How does a protein grip a surface that offers so little to hold? This site on 5-carboxymethyl-2-hydroxymuconate isomerase, from an unclassified Rhizobacter, is mostly helical and rich in alanine and glycine, with charged side chains scattered around them. A binder must cover the small residues while accommodating the charges. Here the binder is a nanobody, and every structure and binding outcome is a computational estimate, untested by measurement.

The target sequence is: MPVERMMRAVHDAALASELFTVGDVKIRVLVHEHSLVGGINADFVHVFAYVLTGRSEAERKTLSAGIVRGLAALMPAVQAVSCDVREMDRATFSNRRNAGID

The starting nanobody is: EVQLQASGGGLVQAGGSLRLSCAASGSDFVIFIMAWYRQSPGKERELVAKSIIERLTYADSVKGRFTISNDAAKNTVDLQMNSLKPEDTAVYYCNALVWNADGIDFSLYDVWGQGTQVTVSS

In silico complex, binder last:
Amino acid sequence: MPVERMMRAVHDAALASELFTVGDVKIRVLVHEHSLVGGINADFVHVFAYVLTGRSEAERKTLSAGIVRGLAALMPAVQAVSCDVREMDRATFSNRRNAGID
Amino acid sequence: EVQLQASGGGLVQAGGSLRLSCAASGSDFVIFIMAWYRQSPGKERELVAKSIIERLTYADSVKGRFTISNDAAKNTVDLQMNSLKPEDTAVYYCNALVWNADGIDFSLYDVWGQGTQVTVSS
């Protein structure tokens, strides 16, 4: 599947979850040459989604399930599609604004 | 292409109950969000209830009285409306946000059903 469409599917699912402003959604893809699924040469897709703390378990589930539904719709032949949502600690997270640059 | 068909409207006495149902049909789509909106005469269409995957959201005016539920196997979303008030009188619209999965133009888009009239008498 084209990498650009995968990124758009993840982007659109993330925005439709209503958890982010558009500028907060950043996506990149790493493509591996070799992969096994159950001991067989096969493709799989796994998404690591990092969000700041403060969202409920239900909100985080909405994000991961929405991403998986979008990617599965795009790539119906890829059986192994998953998304894991991990929380970043607000107290230790830094960006340009809270580091005093903007 | 996907179509939404809403049903279950009607006339009911204040304090009564109604159940609205919305069924999605068609091919090459995956549902992401299903929702109910309503529009009273002279007012803008407003969100009543929304189901984003498993996350349920309600307008403040209906919390505790209305329950949205979905059945992924049937591609349906229902709105159970209890303790109805005259202020709930409106045309109710079903809405879905769907992935177009036809293999040609992959996109996420809105679909609207026809409205169904709900009238609550005093």

Residues are numbered sequentially along each chain, without an antibody numbering scheme. All substitutions are in the nanobody, and each variant is compared with the template, meaning the best design so far.

Q: In the starting design, Glu54 of CDR2 only grazes the target's Lys61. What does E54W do?

A: Predicted affinity falls sharply, and the variant has no reliable placement on the target. Tryptophan removes a negative charge near a lysine and adds a bulky ring. Either might be responsible, since so faint an original contact explains little.

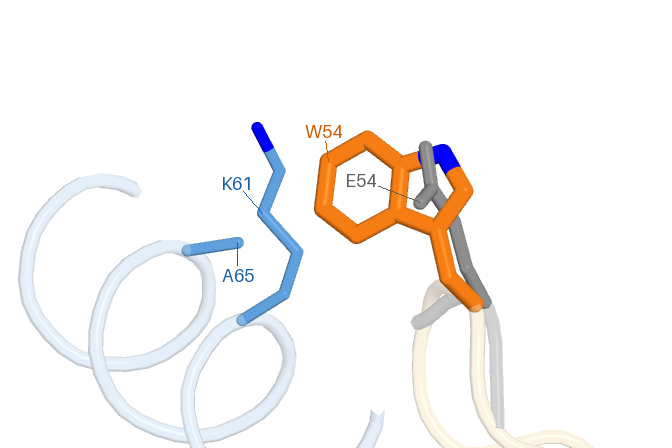
E54W is shown near the target's Lys61 and Ala65, with the old side chain gray, the new one orange and target residues blue. Only one of the repeated predictions is pictured each time, with dashes for its possible hydrogen bonds; the text follows the consensus of the predictions, so the two can differ.

Q: Ile52, also in CDR2, rests against the target's Glu18 and Thr62. How does I52T fare?

A: It ranks far lower, with no trustworthy model of the complex. Threonine keeps the branched shape but is smaller and polar, so the position probably needs isoleucine's nonpolar bulk against the carbon atoms of those target residues.

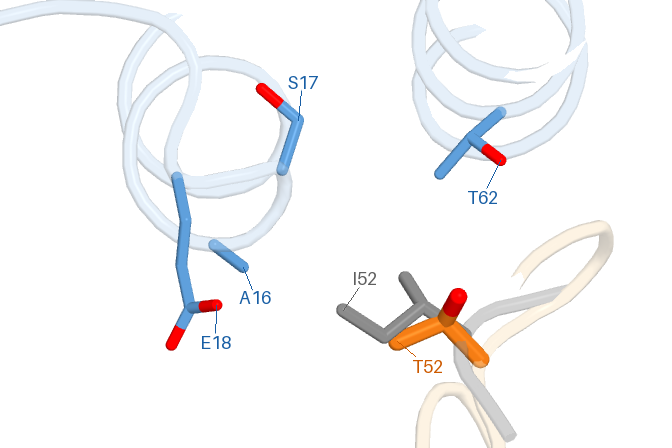
I52T is shown with the target's Ala16, Ser17, Glu18 and Thr62.

Q: Ile53 in CDR2 lies against the target's Ala65 and Arg69, while Trp99 in CDR3 covers its Ala9, Ala13, Gly70 and Ala73. What happens with I53Y and W99F together?

A: The calculation strongly disfavors the pair and gives no dependable binding arrangement. Tyrosine may crowd the helix, or phenylalanine may cover too little of the patch that tryptophan spans. The two effects cannot be separated here.

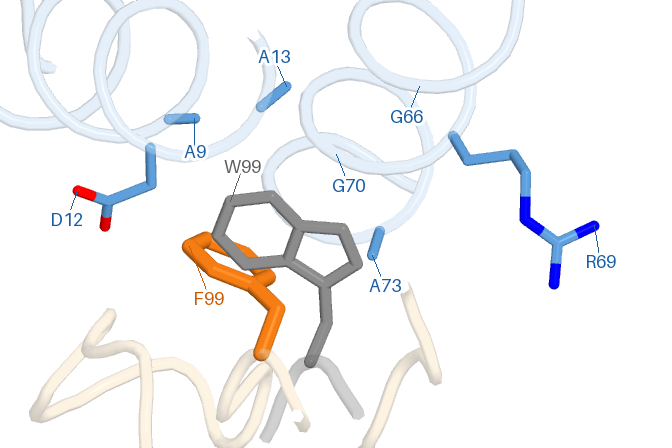
W99F is shown among the target's Ala9, Asp12, Ala13, Gly66, Arg69, Gly70 and Ala73.

Q: Phe32 in CDR1 sits on the target's Ala13, Ala16 and Gly66. What follows from F32Y, which adds a hydroxyl to the ring?

A: Predicted affinity rises, and this variant becomes the template. Tyr32 keeps the ring's contacts and adds hydrogen bonds to the target backbone at Ala13 and Ser17. Small side chains leave a backbone accessible, which likely lets tyrosine find polar partners without giving up any packing.

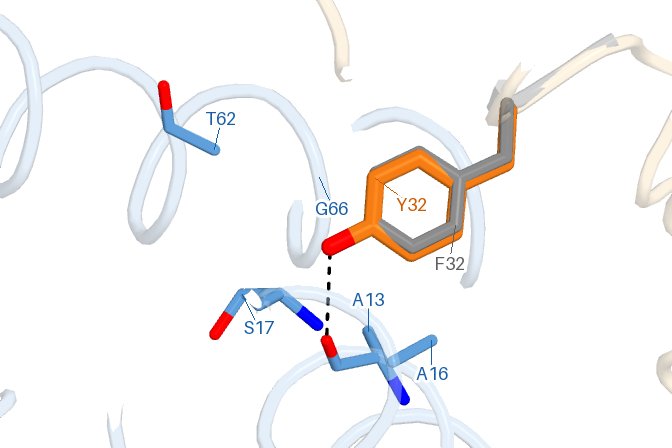
F32Y is shown with the target's Ala13, Ala16, Ser17, Thr62 and Gly66.

Q: In this template, Arg55 of CDR2 hydrogen-bonds to the backbone of the target's Ser17, and Leu108 of CDR3 leans on its Asp12. What do R55K and L108W do together?

A: The variant ranks much lower, and its position on the target is uncertain. Lysine keeps the charge but lacks arginine's reach and spread of hydrogen-bond donors, while tryptophan needs more room than leucine. Either change, or both, could be the cause.

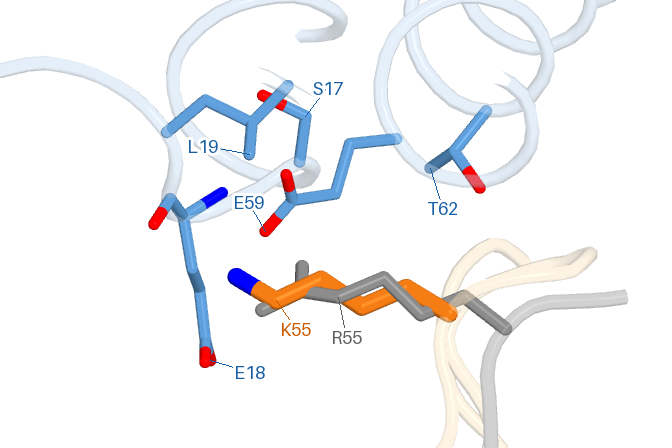
R55K is shown with the target's Ser17, Glu18, Leu19, Glu59 and Thr62.

Q: The nanobody's Tyr32 has the ring contacts and backbone bonds just described, and Phe106 of CDR3 touches the target's Ala9, Ala73 and Leu74. What comes of Y32H with F106E?

A: Predicted affinity drops steeply, and no credible complex emerges. Histidine is shorter and more polar than tyrosine, and glutamate brings a charge to a nonpolar patch. Both are plausible liabilities, though the pair cannot tell us which matters more.

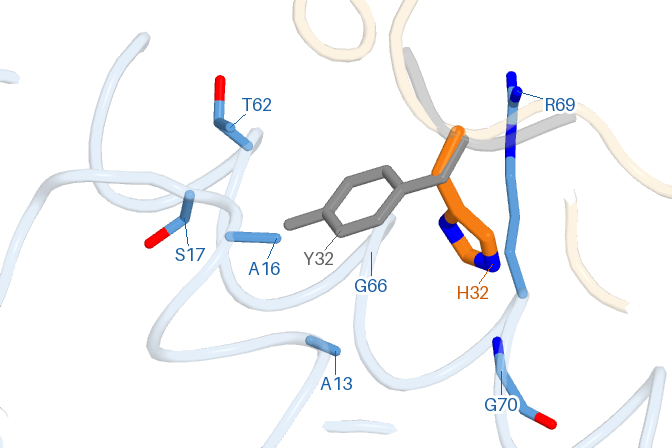
Y32H, with the variant laid onto the earlier design's pose, is shown with the target's Ala13, Ala16, Ser17, Thr62, Gly66, Arg69 and Gly70.

Q: Ile104 in CDR3 just brushes the target's Arg5. How does I104P compare?

A: It ranks lower. Pro104 brushes Arg5 in the same way, so the contacts do not explain the result. Proline restricts the backbone and removes an amide hydrogen, which may disturb the loop.

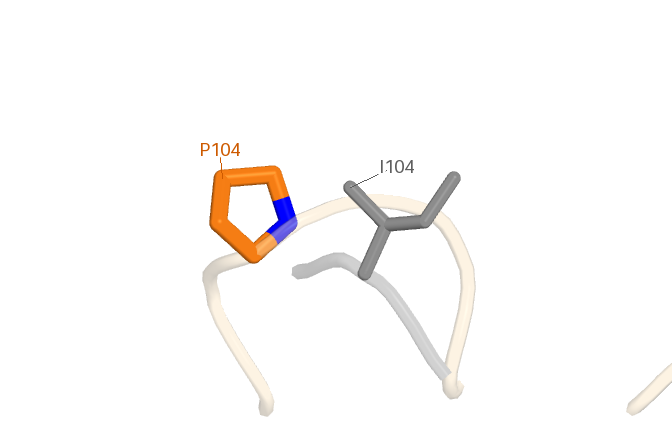
I104P is shown with no target residue close enough to be drawn.

Q: Ile31 in CDR1 hydrogen-bonds through its backbone to the target's Arg69, and Thr57 in CDR2 has no lasting target contact. What is the effect of I31V with T57K?

A: The calculation favors the pair, and both substitutions pass into the template. Val31 keeps the backbone bond, and Lys57 forms a salt bridge with the target's Glu18, which already pairs with the nanobody's Lys50. The nanobody's Glu54 also settles against the target's Ala58 and Lys61 and makes a backbone hydrogen bond to Thr62. The new charge pair is an attractive explanation, but neither substitution is tested alone.

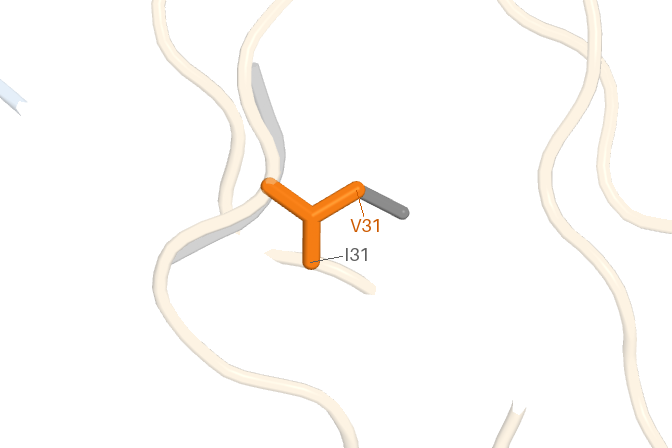
I31V is shown with no target residue near enough to appear.

Q: The nanobody's Tyr32 still covers the target's Ala13, Ala16 and Gly66 and bonds to the backbone of Ala13 and Ser17. Y32T offers a hydroxyl on a short side chain, so how does it rank?

A: It ranks far below the template, without a convincing docked structure. Threonine probably can neither fill the ring's space nor carry its hydroxyl as far as the target backbone.

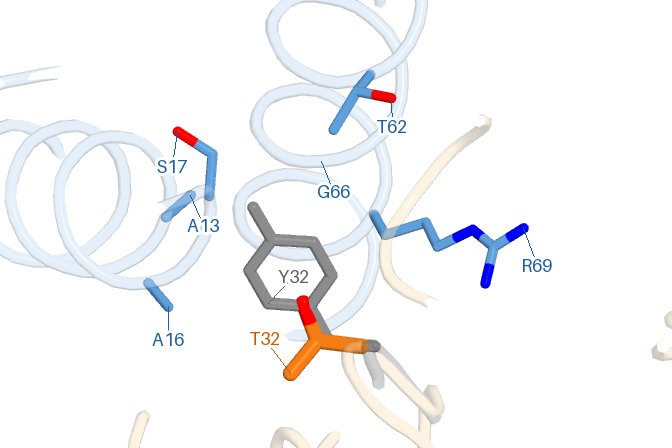
Y32T, with the variant laid onto the earlier design's pose, is shown with the target's Ala13, Ala16, Ser17, Thr62, Gly66 and Arg69.

Q: The nanobody's Ile104 remains in faint contact with the target's Arg5. What does I104P do now that the template carries Val31 and Lys57?

A: Predicted affinity again falls. Pro104 has no persistent target contact, and packing is lost elsewhere: the nanobody's Glu54 leaves the target's Ala58, its Ala101 leaves Ala73, and its Phe106 leaves Ala9. This suggests that proline alters the shape of CDR3, with consequences for other residues.

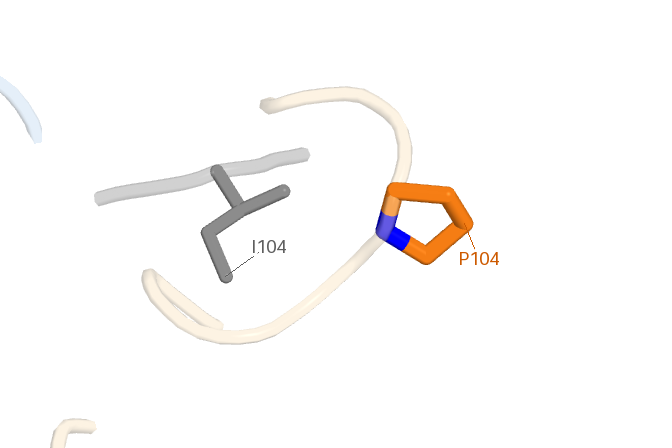
I104P, with the old binder laid onto the new pose, is shown with no target residue within drawing range.

Q: Consider the nanobody's Tyr32 again, with its ring on the target's Ala13, Ala16 and Gly66 and its backbone partners at Ala13 and Ser17. What about Y32E?

A: It is heavily disfavored by the calculation, which cannot place it reliably. Glutamate loses the ring, likely buries a charge, and cannot normally donate a hydrogen bond to a backbone carbonyl. Together, the variants here point to a need for a large aromatic side chain.

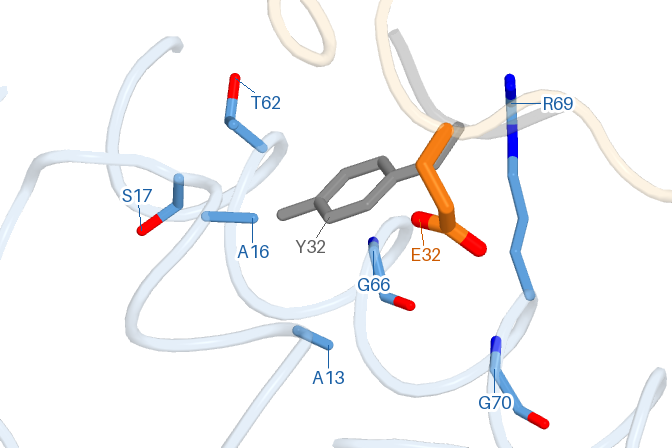
Y32E, with the variant laid onto the earlier design's pose, is shown with the target's Ala13, Ala16, Ser17, Thr62, Gly66, Arg69 and Gly70.

Q: Leu108 in CDR3 rests on the target's Asp12. Where does L108V, shorter by a carbon, land?

A: It ranks much lower, with Val108 hardly reaching Asp12. The nanobody gains hydrogen bonds from Trp99 to the target's Asp12 and from the Ala101 backbone to its Arg5. Meanwhile CDR1 loses the Val30 contact with the target's Ala73, the Val31 bond to Arg69 and the Tyr32 bond to Ala13. Leucine's length and shape may help seat the whole interface.

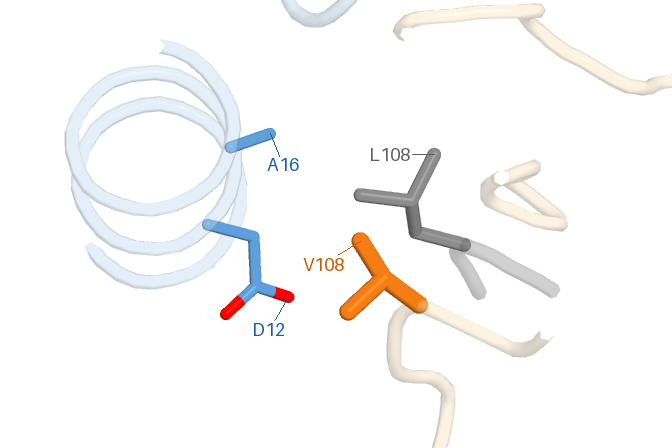
L108V is shown beside the target's Asp12 and Ala16.

Q: The nanobody's Ile53 now contacts the target's Thr62, Ala65 and Arg69, and its Ile104 grazes Arg5. How do the conservative substitutions I53V and I104L fare together?

A: Predicted affinity falls. Val53 keeps Thr62 and Ala65 but loses Arg69, Leu104 makes no stable contact, and the nanobody's Glu54 comes off the target's Ala58. Valine may be too short to span the helix face, although the change at 104 could also contribute.

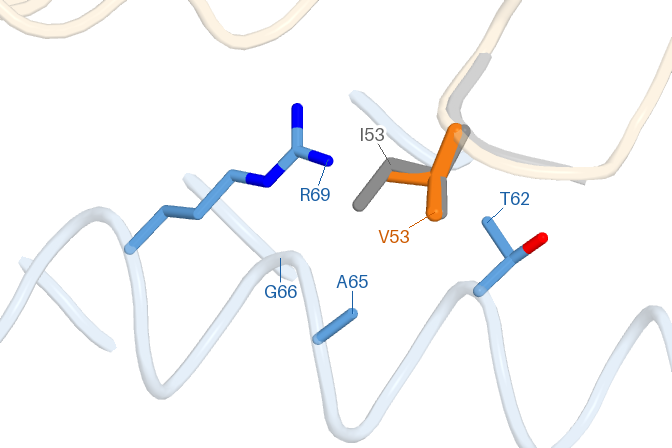
I53V is shown with the target's Thr62, Ala65, Gly66 and Arg69.

Q: Val30 in CDR1 nestles against the target's Arg69 and Ala73. What does V30Y bring?

A: It brings a large fall in predicted affinity. Tyr30 touches the target's Ala72 and Ala73 but no longer Arg69, which the nanobody's Trp99 now contacts. The ring may be too big for valine's place, though these modest shifts do not fully account for so large a drop.

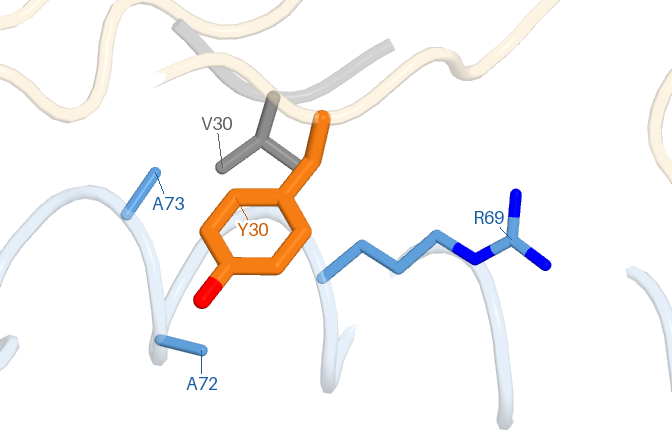
V30Y is shown with the target's Arg69, Ala72 and Ala73.

Q: Ser107 in CDR3 has no consistent contact with the target. What is the result of S107G?

A: The variant ranks higher and becomes the template. Gly107 only skims the target's Asp12, and the larger changes lie in CDR1. There Tyr32 gains hydrogen bonds to the target backbone at Gly66 and Gly70 while losing the one to Ala13, and Ile33 meets the target's Glu18. Glycine's flexibility may let the nanobody settle differently. The Val30 contact with the target's Ala73 and the Val31 bond to its Arg69 also disappear, as they do with L108V, so those losses alone do not decide an outcome.

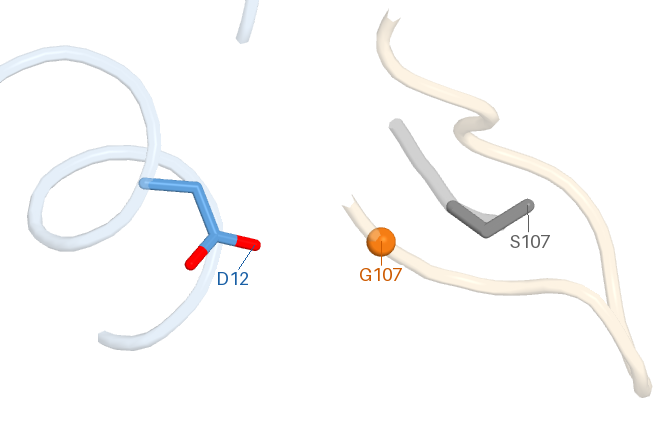
S107G is shown near the target's Asp12.

Q: Ala101 in CDR3 sits against the target's Ala73. How does the larger side chain of A101V compare?

A: It is disfavored by the calculation, and the template keeps alanine. Val101 still touches Ala73, but the nanobody's Tyr32 loses its bond to the target's Gly70 backbone. The added bulk may hold the nanobody a little off the helix.

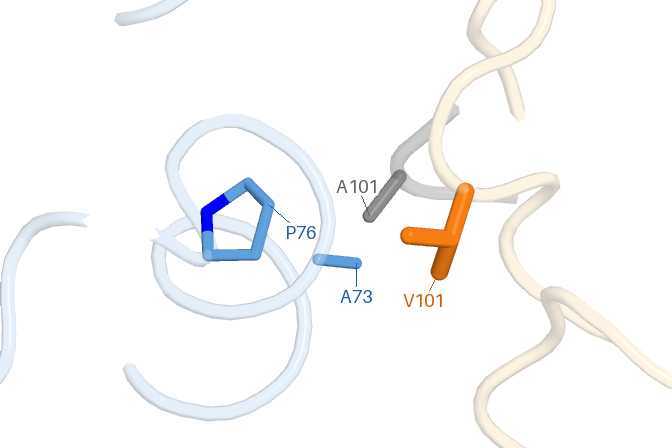
A101V, with the old binder laid onto the new pose, is shown with the target's Ala73 and Pro76.

The best design overall carries I31V, F32Y, T57K and S107G. It ranks far above the starting nanobody, and its interface is predicted with confidence.

Its sequence is: EVQLQASGGGLVQAGGSLRLSCAASGSDFVVYIMAWYRQSPGKERELVAKSIIERLKYADSVKGRFTISNDAAKNTVDLQMNSLKPEDTAVYYCNALVWNADGIDFGLYDVWGQGTQVTVSS

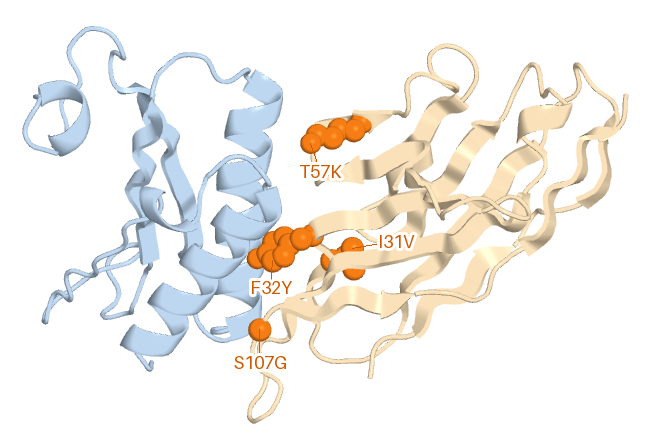
The whole final complex is shown with the target pale blue, the binder pale orange and the side chains that differ from the start as orange spheres.

What, then, does this target want? The predictions favor large aromatic side chains over its alanines and glycines. Best supported is tyrosine at nanobody position 32, which covers the target's Ala13, Ala16 and Gly66 and bonds to the backbone at Gly66 and Gly70. In CDR3, Trp99 covers the target's Ala9 and Gly70 and bonds to Asp12, while Phe106 ends up against Arg5 and Arg8, though both were changed only in paired substitutions.

Around the target's Glu18, the favored design presents positive charge through Lys50 and Lys57, with Arg55 bonding to the nearby Ser17 backbone. It keeps isoleucine at 52 and 53 and glutamate at 54 along the target helix bearing Thr62, leucine at 108 against the target's Asp12, and a flexible glycine at 107. The calculations argue against a short or charged residue at 32, a smaller side chain at 52 or 108, added bulk at 30, 54 or 101, and proline at 104.